The binder, a nanobody, covered a largely helical surface of a RelE/ParE family toxin from a type II toxin-antitoxin system of Legionellales. There, a helix carrying histidine and lysine side chains met a patch of aromatic and aliphatic residues. All structures and binding outcomes here were computed, not measured.

Target sequence: MKIIKTKHFDKWAIKNRVSDESLNIAAKEIAIEIYEANYGGGVIKKRVANKGRGKSGSTRSIVAFKKGKHCFFVFGFEKNAKSDISSNEEKAFKIVAKSLLAYSDVEIDKLIEEGALVGVENE

Starting nanobody: ELQLVESGGGLVQAGGSLTVSCAASGDLDTYLEIGWSRQAPGKERELVAEIILDVRKQYADTVKGRFTISRDNAKNTLYLQMNSLKPEDTAMYYCAASGTYRPGNDFEHWGQGTQVTVSG

Computed backbone of the complex, before any changes:
């Protein structure tokens, strides 16, 4: 299972100091069904803990995930700035997730090489 | 404050091609959706094409197969390639971006537009 960021999420994660280590932990938890919400269509809301700071993260990630597929971090927000995604956002993220979860391993590798997607750390 | 500046509009014959471009003053990667809308004389502004999170491209039915939205990350520039142009494509074309998803042509930031006129 590869762990992947959209470019939008990568920029947000850098700005909000969300490390690749925290994303790896969150992805492992999602794989064992530990998350805050399942919107359907492979769209999951996940709290991202910042292990480097020793406390629970105040951030939420929207993730495209299906068992047997890769894990895609799509959109991030801080809990105090946004309580949840809107129904319009949920619809958009389902459309995006459908595209992401349909990519083959070759297509994903090409998108990462082109910089359209960003791989999370060695594994 | 994001500034969007369109260019490349002009007069073109029906059946011809044209590319319009949009230079952004801010990093387009930080916006959830970026796209093109157009407004013909006497008509409402309509969404033409958009990119959502650099993953999903969407097009109005009236332009599918003829128009292609793309971007150049290195130049922070958005493009609309318009092929097989028709007189009904005549409009002011606006570049737009939003930090939140909004259906249709409801964007947070707009350019001033570039005129495309298709004769004939």
């Amino acid at each position: 299972m590869k762990i992947i960021k959209t470019k939008h999420f990568d920029k947000w994660a850098i700005k909000n100091r969300v490390s690749d280590e925290s994303l790896n932990i969150a992805a492992k938890e999602i794989a064992i069904e530990i998350y805050e919400a399942n919107y359907g269509g492979g769209v999951i809301k996940k709290r991202v803990a910042n292990k480097g700071r020793g406390k629970s993260g105040s951030t939420r990630s929207i993730v495209a995930f299906k068992k047997g597929k890769h894990c895609f971090f799509v959109f991030g927000f801080e809990k105090n700035a946004k309580s949840d995604i809107s129904s319009n956002e949920e619809k958009a993220f389902k459309i995006v997730a459908k595209s992401l979860l349909a990519y083959s391993d070759v297509e994903i590798d090409k998108l990462i090489e082109e910089g359209a997607l960003v791989g999370v750390e060695n594994e | 404050e994001l500034q969007l500046v369109e260019s490349g509009g002009g007069l073109v014959q029906a059946g011809g091609s044209l590319t319009v471009s949009c230079a952004a003053s801010g990093d387009l990667d930080t916006y959830l959706e970026i796209g093109w809308s157009r407004q013909a004389p006497g008509k409402e502004r309509e969404l033409v094409a958009e990119i959502i999170l650099d993953v999903r491209k969407q097009y109005a039915d009236t332009v599918k197969g003829r128009f292609t939205i793309s971007r150049d990350n290195a130049k922070n520039t958005l493009y609309l390639q318009m092929n097989s142009l028709k007189p009904e494509d005549t409009a002011m074309y606006y570049c737009a971006a939003s930090g939140t998803y909004r259906p249709g042509n409801d964007f947070e930031h707009w350019g001033q537009g570039t005129q495309v006129t298709v004769s004939g």

Residues are numbered sequentially along each chain, not by an antibody scheme. In the starting model, Asp27 and Asp29 of the binder's CDR1 formed salt bridges with target Lys11, and Asp29 also paired with target Lys7. Binder Leu32 rested on target Phe75 and Phe93, while Ile52, Leu53 and Val55 of CDR2 gathered around target Val96. Each trial was compared with its parent, the best design up to that point.

The first trial combined Asp27Trp with Leu53Thr, and predicted affinity fell sharply. Binder Asp27 had paired with target Lys11, and Leu53 had lain against target His8, Phe93 and Val96. The variant could not be placed reliably, so the loss of charge and of nonpolar surface were only possible causes.

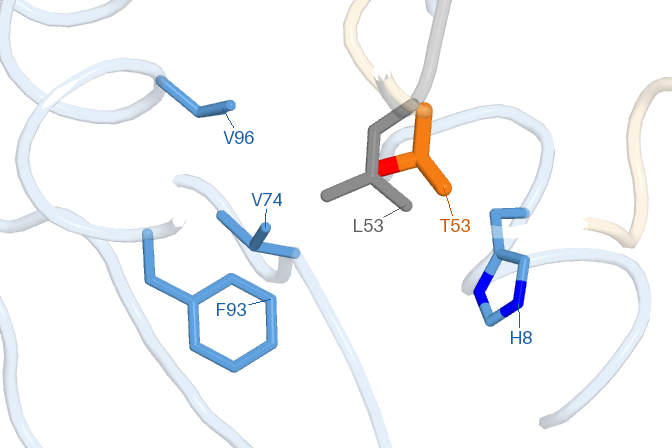
Leu53Thr overlaid on the parent's pose, with the old side chain gray, the new one orange, and target His8, Val74, Phe93 and Val96 blue. Dashes in these pictures mark polar contacts in a single prediction; a bond that most other predictions lack is treated as absent in the text.

Val55Leu, tried alone, reduced predicted binding. The valine had touched target Val96 and Leu100. Leucine is also hydrophobic but reaches farther and branches differently, which suggested a problem of shape, although the variant's position was too uncertain to confirm it.

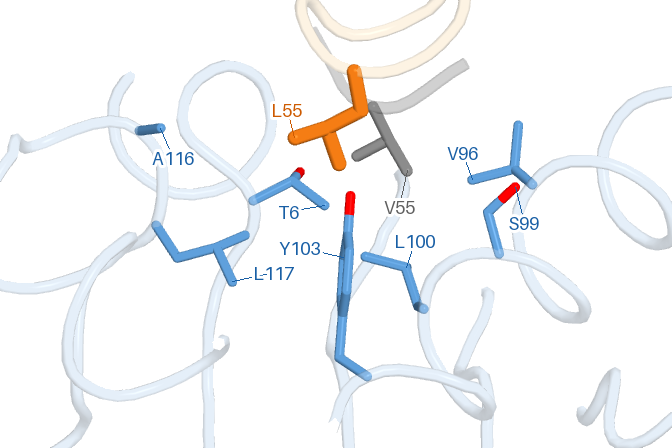
Val55Leu among target Thr6, Val96, Leu100 and their neighbours.

A variant bearing Asp29Thr, Ile52Ala and Arg56Leu was predicted to bind far worse. In the parent, these side chains had met the target's Lys7 and Lys11, its Val96 and its Ile95, respectively. No dependable complex emerged, and the cost could not be assigned to any one substitution.

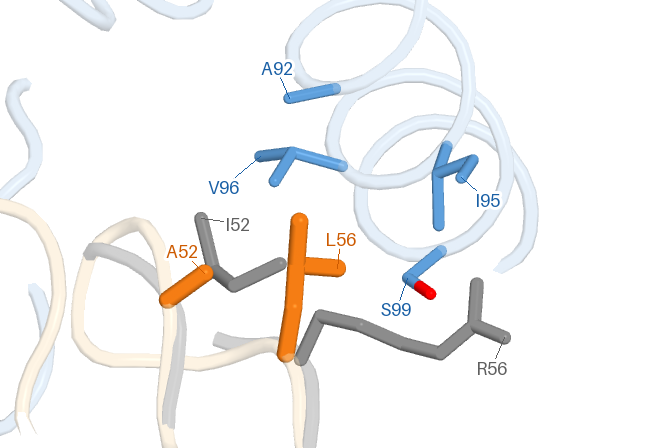
Arg56Leu and Ile52Ala overlaid on the parent's pose, near target Ala92, Ile95, Val96 and Ser99.

With Leu32Phe, predicted affinity rose greatly. The leucine had contacted target Phe75 and Phe93; the phenylalanine kept both and also reached target Glu89 and Ala92. Its broad ring probably filled the space beside the target's aromatic residues more completely. This variant became the parent.

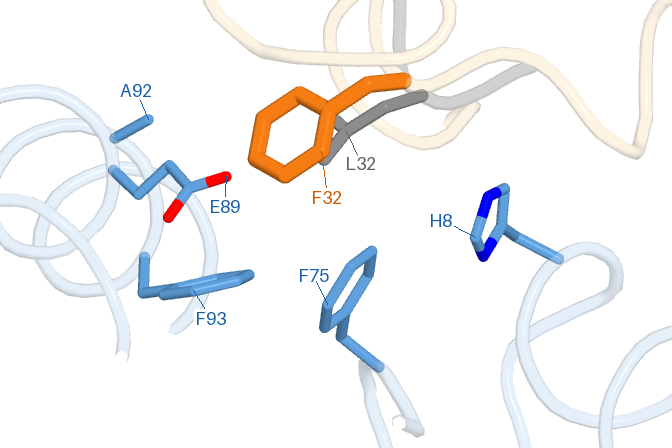
Leu32Phe beside target Phe75, Glu89, Ala92 and Phe93.

Ile52Leu left predicted binding essentially unchanged. Whereas isoleucine had pressed against target Val96, leucine only grazed it and target Ala92. Binder Arg56 picked up contact with that same valine, perhaps compensating. The parent kept its isoleucine.

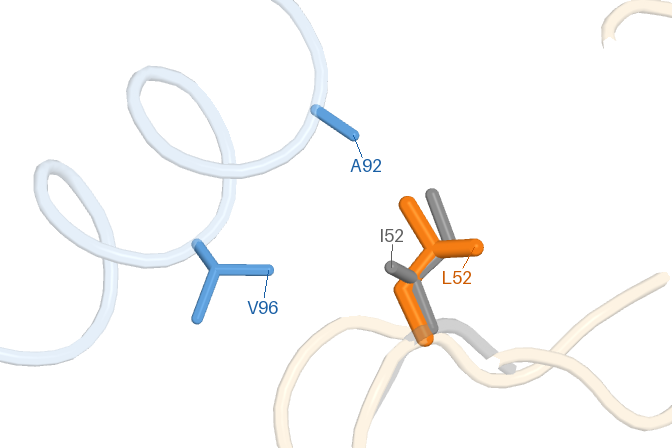
Ile52Leu next to target Ala92 and Val96.

Pairing Phe32Leu with Leu53Gln greatly reduced predicted binding. The first substitution undid the earlier gain, and the second put a polar amide where leucine had met target His8 and Phe93. Both plausibly weakened the nonpolar contact, but the model offered no trustworthy arrangement to inspect.

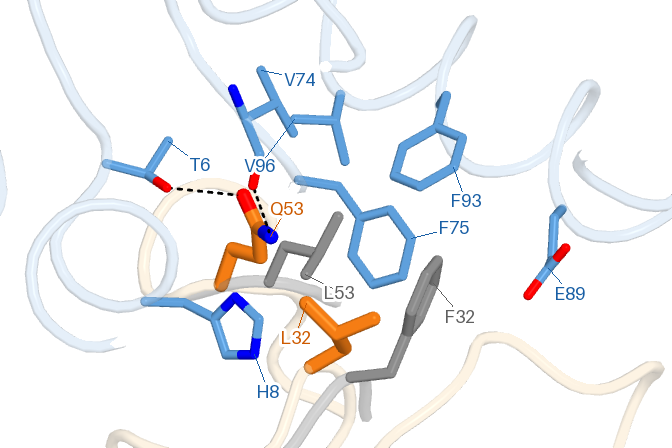
Leu53Gln and Phe32Leu with target His8, Phe75, Glu89 and Phe93.

The next trial brought together Arg56Val, Thr100Ser and Pro103Gly, and predicted binding improved. Binder Arg56 had leaned on target Ile95 and hydrogen-bonded to target Ser99; valine gave up that bond but touched both Ile95 and Val96 of the target. In CDR3, Ser100 brushed target Glu89 as the threonine had, and Gly103 lost the proline's contact with target Asn88. A compact nonpolar residue at position 56 may have suited the helix, though its effect was not isolated. All three substitutions were carried forward.

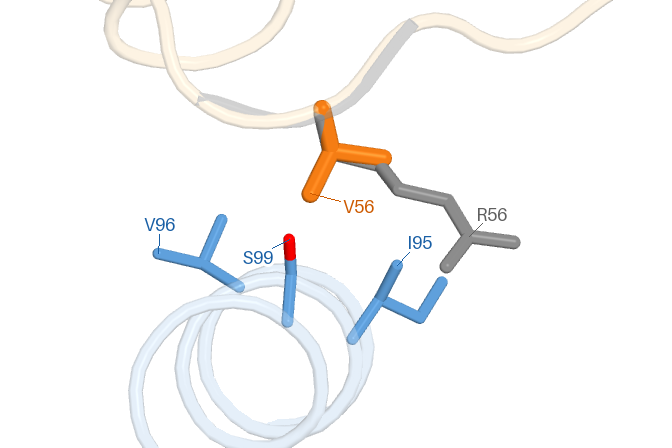
Arg56Val alongside target Ile95, Val96 and Ser99.

Predicted affinity fell steeply with Phe32Leu, Leu53Trp and Val55Tyr. The binder lost the ring that had covered target Phe75, Ala92 and Phe93, while bulky aromatics replaced the CDR2 residues facing target His8, Phe93, Val96 and Leu100. Crowding was conceivable, but no binding geometry could be established.

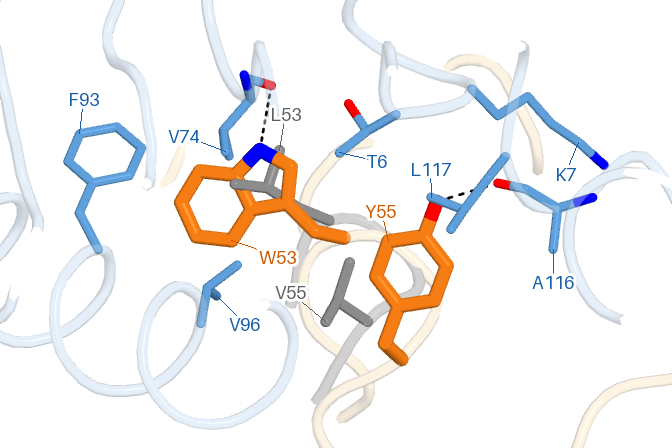
Leu53Trp and Val55Tyr near target Thr6, Val74, Phe93 and Val96.

The single substitution Asp27Tyr lowered predicted affinity. The aspartate's salt bridge to target Lys11 disappeared, and the tyrosine found no lasting partner. Binder Asp29 also lost its bridge to target Lys7, suggesting that this basic edge of the site was better served by negative charge than by aromatic bulk.

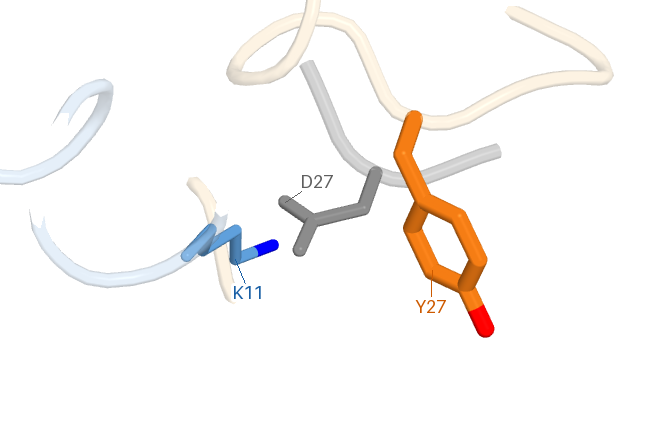
Asp27Tyr with target Lys11.

Asp54Ser together with Val56Ala gave a design predicted to bind better. Binder Asp54 had formed a salt bridge with target Lys7, whereas serine hydrogen-bonded to the backbone of target His8. Alanine retained the valine's contacts with target Ile95 and Val96. Nearby, binder Ile52 reached target Ile95, binder Leu53 regained target Val96, and framework Arg71 no longer sat near the like charge of target Lys7. The smaller side chains may jointly have let CDR2 settle closer, and both entered the parent.

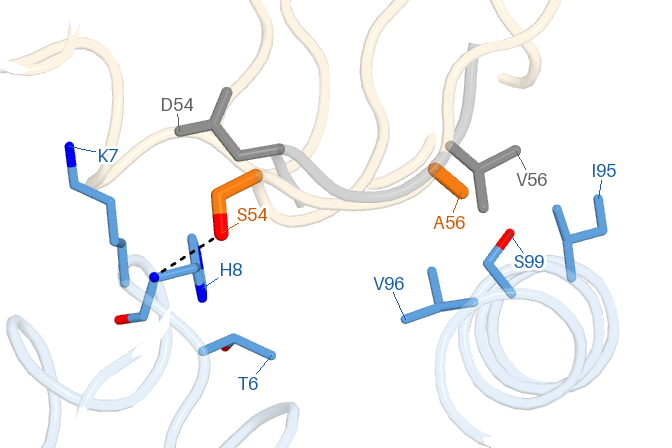
Val56Ala and Asp54Ser with target Lys7, His8, Ile95 and Val96.

Predicted binding was much reduced by Asp27Trp, Tyr31Ile and Leu53Gln. Binder Trp27 lost hold of target Lys11, and position 31 still only skimmed target His8. Gln53 exchanged the leucine's nonpolar contacts for a hydrogen bond to the backbone of target Val74. Binder Asp29 and Thr30 also lost their bonds to target Lys7 and His8, and new contacts from binder Val55 to target Tyr103 and Leu117 apparently could not compensate.

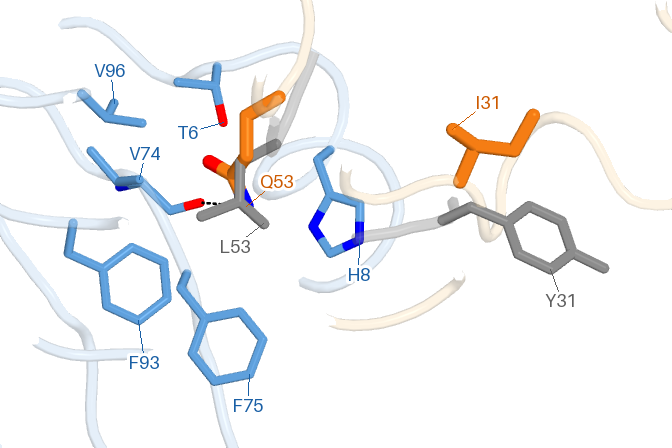
Leu53Gln and Tyr31Ile amid target His8, Val74, Phe93 and Val96.

When Tyr31His accompanied Ala56Phe, predicted affinity fell. The histidine, like the tyrosine, scarcely met target His8. The phenylalanine extended position 56's reach to target Ser99, and binder Ser54 gained packing against target His8. However, binder Ile52 and Leu53 lost target Ile95 and Val96, respectively, and the bridge from binder Asp29 to target Lys7 broke. The large ring may have propped its neighbours off the helix.

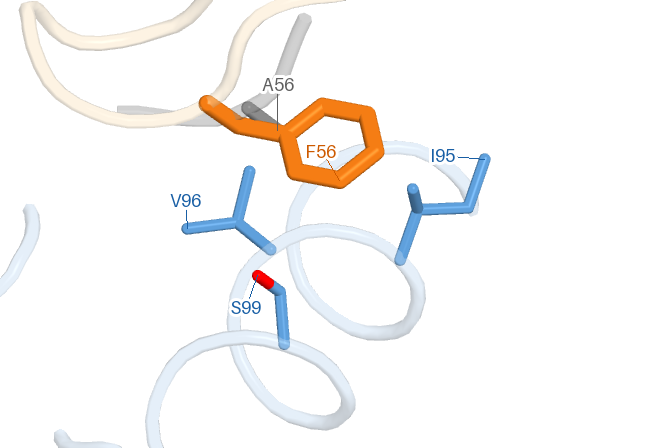
Ala56Phe beside target Ile95, Val96 and Ser99.

The Leu53His and Gln58Ile variant was predicted to bind much worse. The histidine hydrogen-bonded to target Thr6 and the backbone of target Val74 but lacked the leucine's contact with target Phe93. Binder Ile58 met target Ile95 more fully than glutamine had. Meanwhile, binder Phe32 left target Phe75 and Glu89, and Asp27 lost its salt bridge, so the new contacts seemed to come at CDR1's expense.

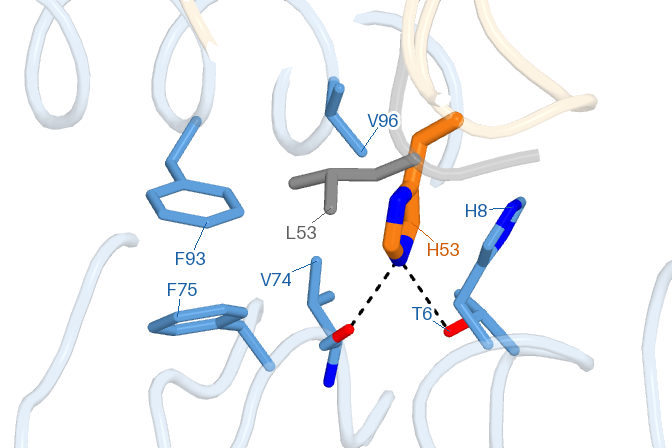
Leu53His among target Thr6, His8, Val74, Phe93 and Val96.

Combining Leu53Gln, Ala56Leu and Tyr101Leu caused a large fall in predicted affinity. The parent's Leu53 and Ala56 had shared target Val96, and its Tyr101 had lain along target Asn88, Glu89 and Ala92. Without a credible model of the complex, the cause stayed unresolved, though polarity at position 53 was again a suspect.

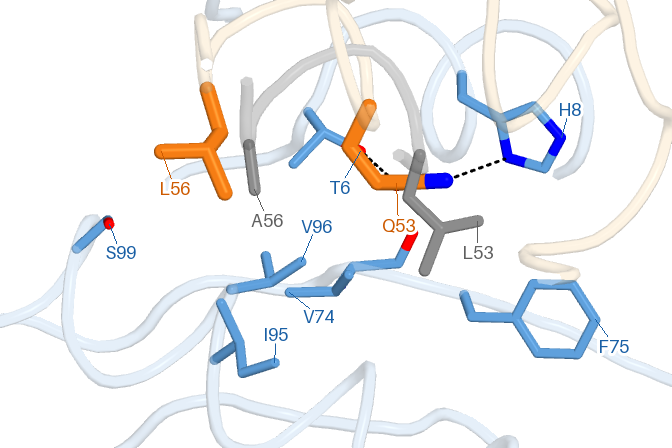
Leu53Gln and Ala56Leu near target His8, Val74, Ile95 and Val96.

Ile52Val plus Leu53Ser strongly reduced predicted binding. The shorter valine kept target Val96 but lost target Ile95. Serine also kept Val96, yet traded the leucine's contacts with target His8 and Phe93 for hydrogen bonds to the target's Thr6 and Val74 backbone. Binder Phe32 gained target His8 while losing target Glu89 and Ala92. Polar bonds again appeared a poor replacement for a hydrophobic fit.

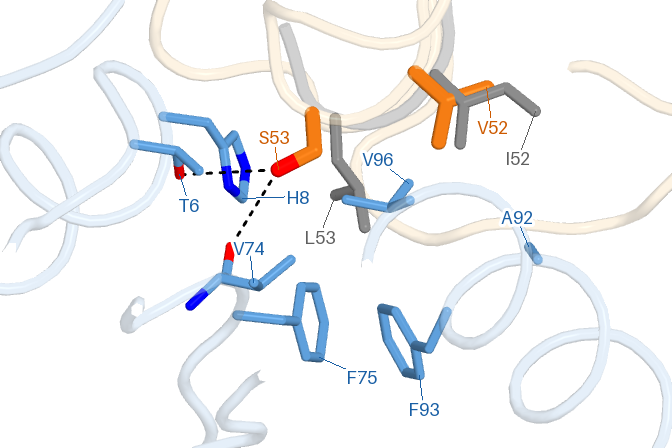
Leu53Ser and Ile52Val with target Thr6, His8, Val74, Phe93 and Val96.

With Phe32Lys and Tyr101Asp, predicted affinity dropped far below the parent's. The lysine retained target Phe75 and formed a salt bridge with target Glu89, but lost target Ala92 and Phe93 and approached the positive charge of target Lys82. The aspartate abandoned the tyrosine's helix contacts, only brushing target Trp12, Phe75 and Lys82. The new ion pair probably could not repay the lost aromatic packing.

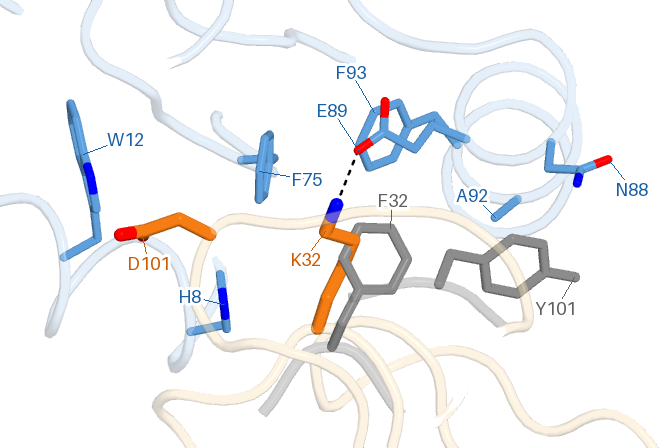
Phe32Lys and Tyr101Asp around target Phe75, Asn88, Glu89, Ala92 and Phe93.

After Tyr101Arg alone, predicted binding was about the same. Arginine covered target Asn88, Glu89 and Ala92 just as tyrosine had, suggesting that reach mattered more here than an aromatic ring. The substitution was not carried forward.

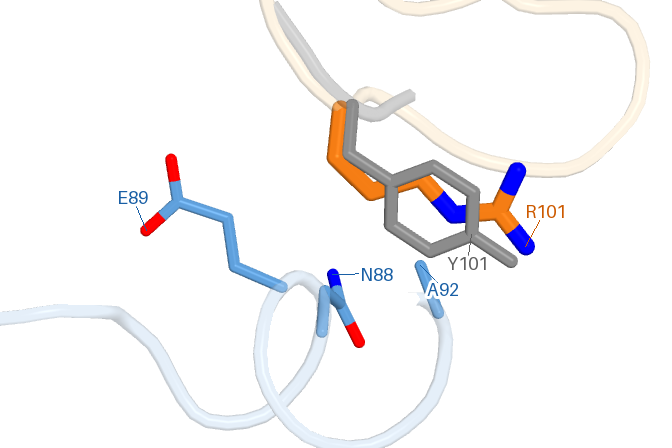
Tyr101Arg alongside target Asn88, Glu89 and Ala92.

Asp29Leu with Leu53Pro was predicted to bind far worse. The aspartate had paired with target Lys7, and the parent's Leu53 had spanned target His8, Phe93 and Val96. Removing the charge and constraining the loop with proline could both have hurt, but the variant's placement was too doubtful to tell.

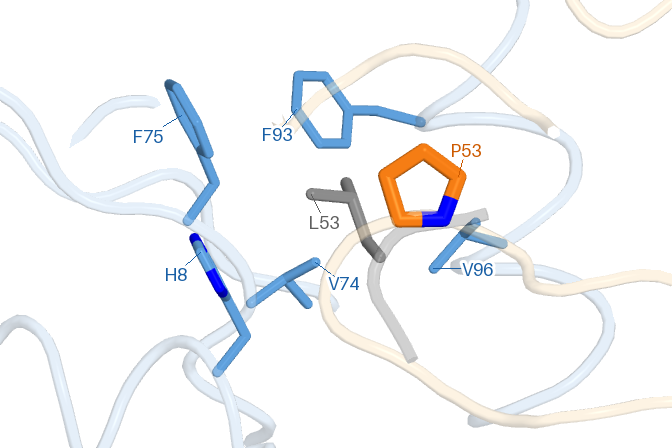
Leu53Pro near target His8, Phe75, Phe93 and Val96.

The best design overall carried Leu32Phe, Asp54Ser, Arg56Ala (by way of valine), Thr100Ser and Pro103Gly. It had a confidently modelled interface and was predicted to bind far better than the starting nanobody.

Final nanobody: ELQLVESGGGLVQAGGSLTVSCAASGDLDTYFEIGWSRQAPGKERELVAEIILSVAKQYADTVKGRFTISRDNAKNTLYLQMNSLKPEDTAMYYCAASGSYRGGNDFEHWGQGTQVTVSG

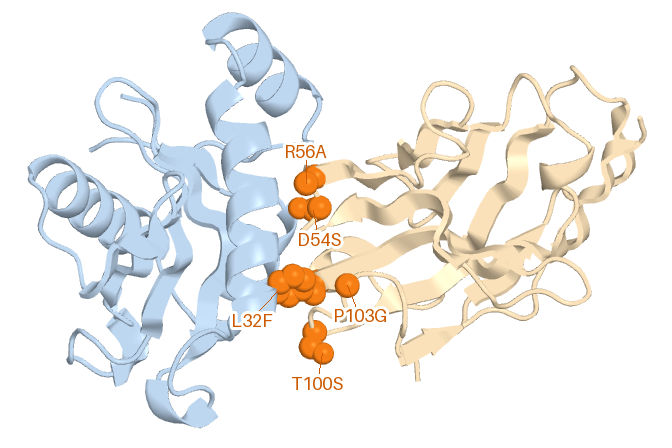
The whole final complex, with the target pale blue, the binder pale orange and side chains that differ from the start as orange spheres.

The predictions favored a hydrophobic centre on the binder: phenylalanine at position 32 against target Phe75 and Phe93, leucine at 53 across target His8, Phe93 and Val96, and valine at 55 by target Val96 and Leu100. Around it, they favored acidic residues at binder positions 27 and, less certainly, 29 facing the target's lysines, and small residues at 54 and 56, whose benefit was seen only in combinations. Binder position 52 tolerated isoleucine or leucine, and 101 tyrosine or arginine. They argued against extra bulk at 55 or 56 and against exchanging central nonpolar contacts for hydrogen bonds or charges. Every variant that replaced binder Leu53 was predicted to bind far worse, although each also carried other substitutions.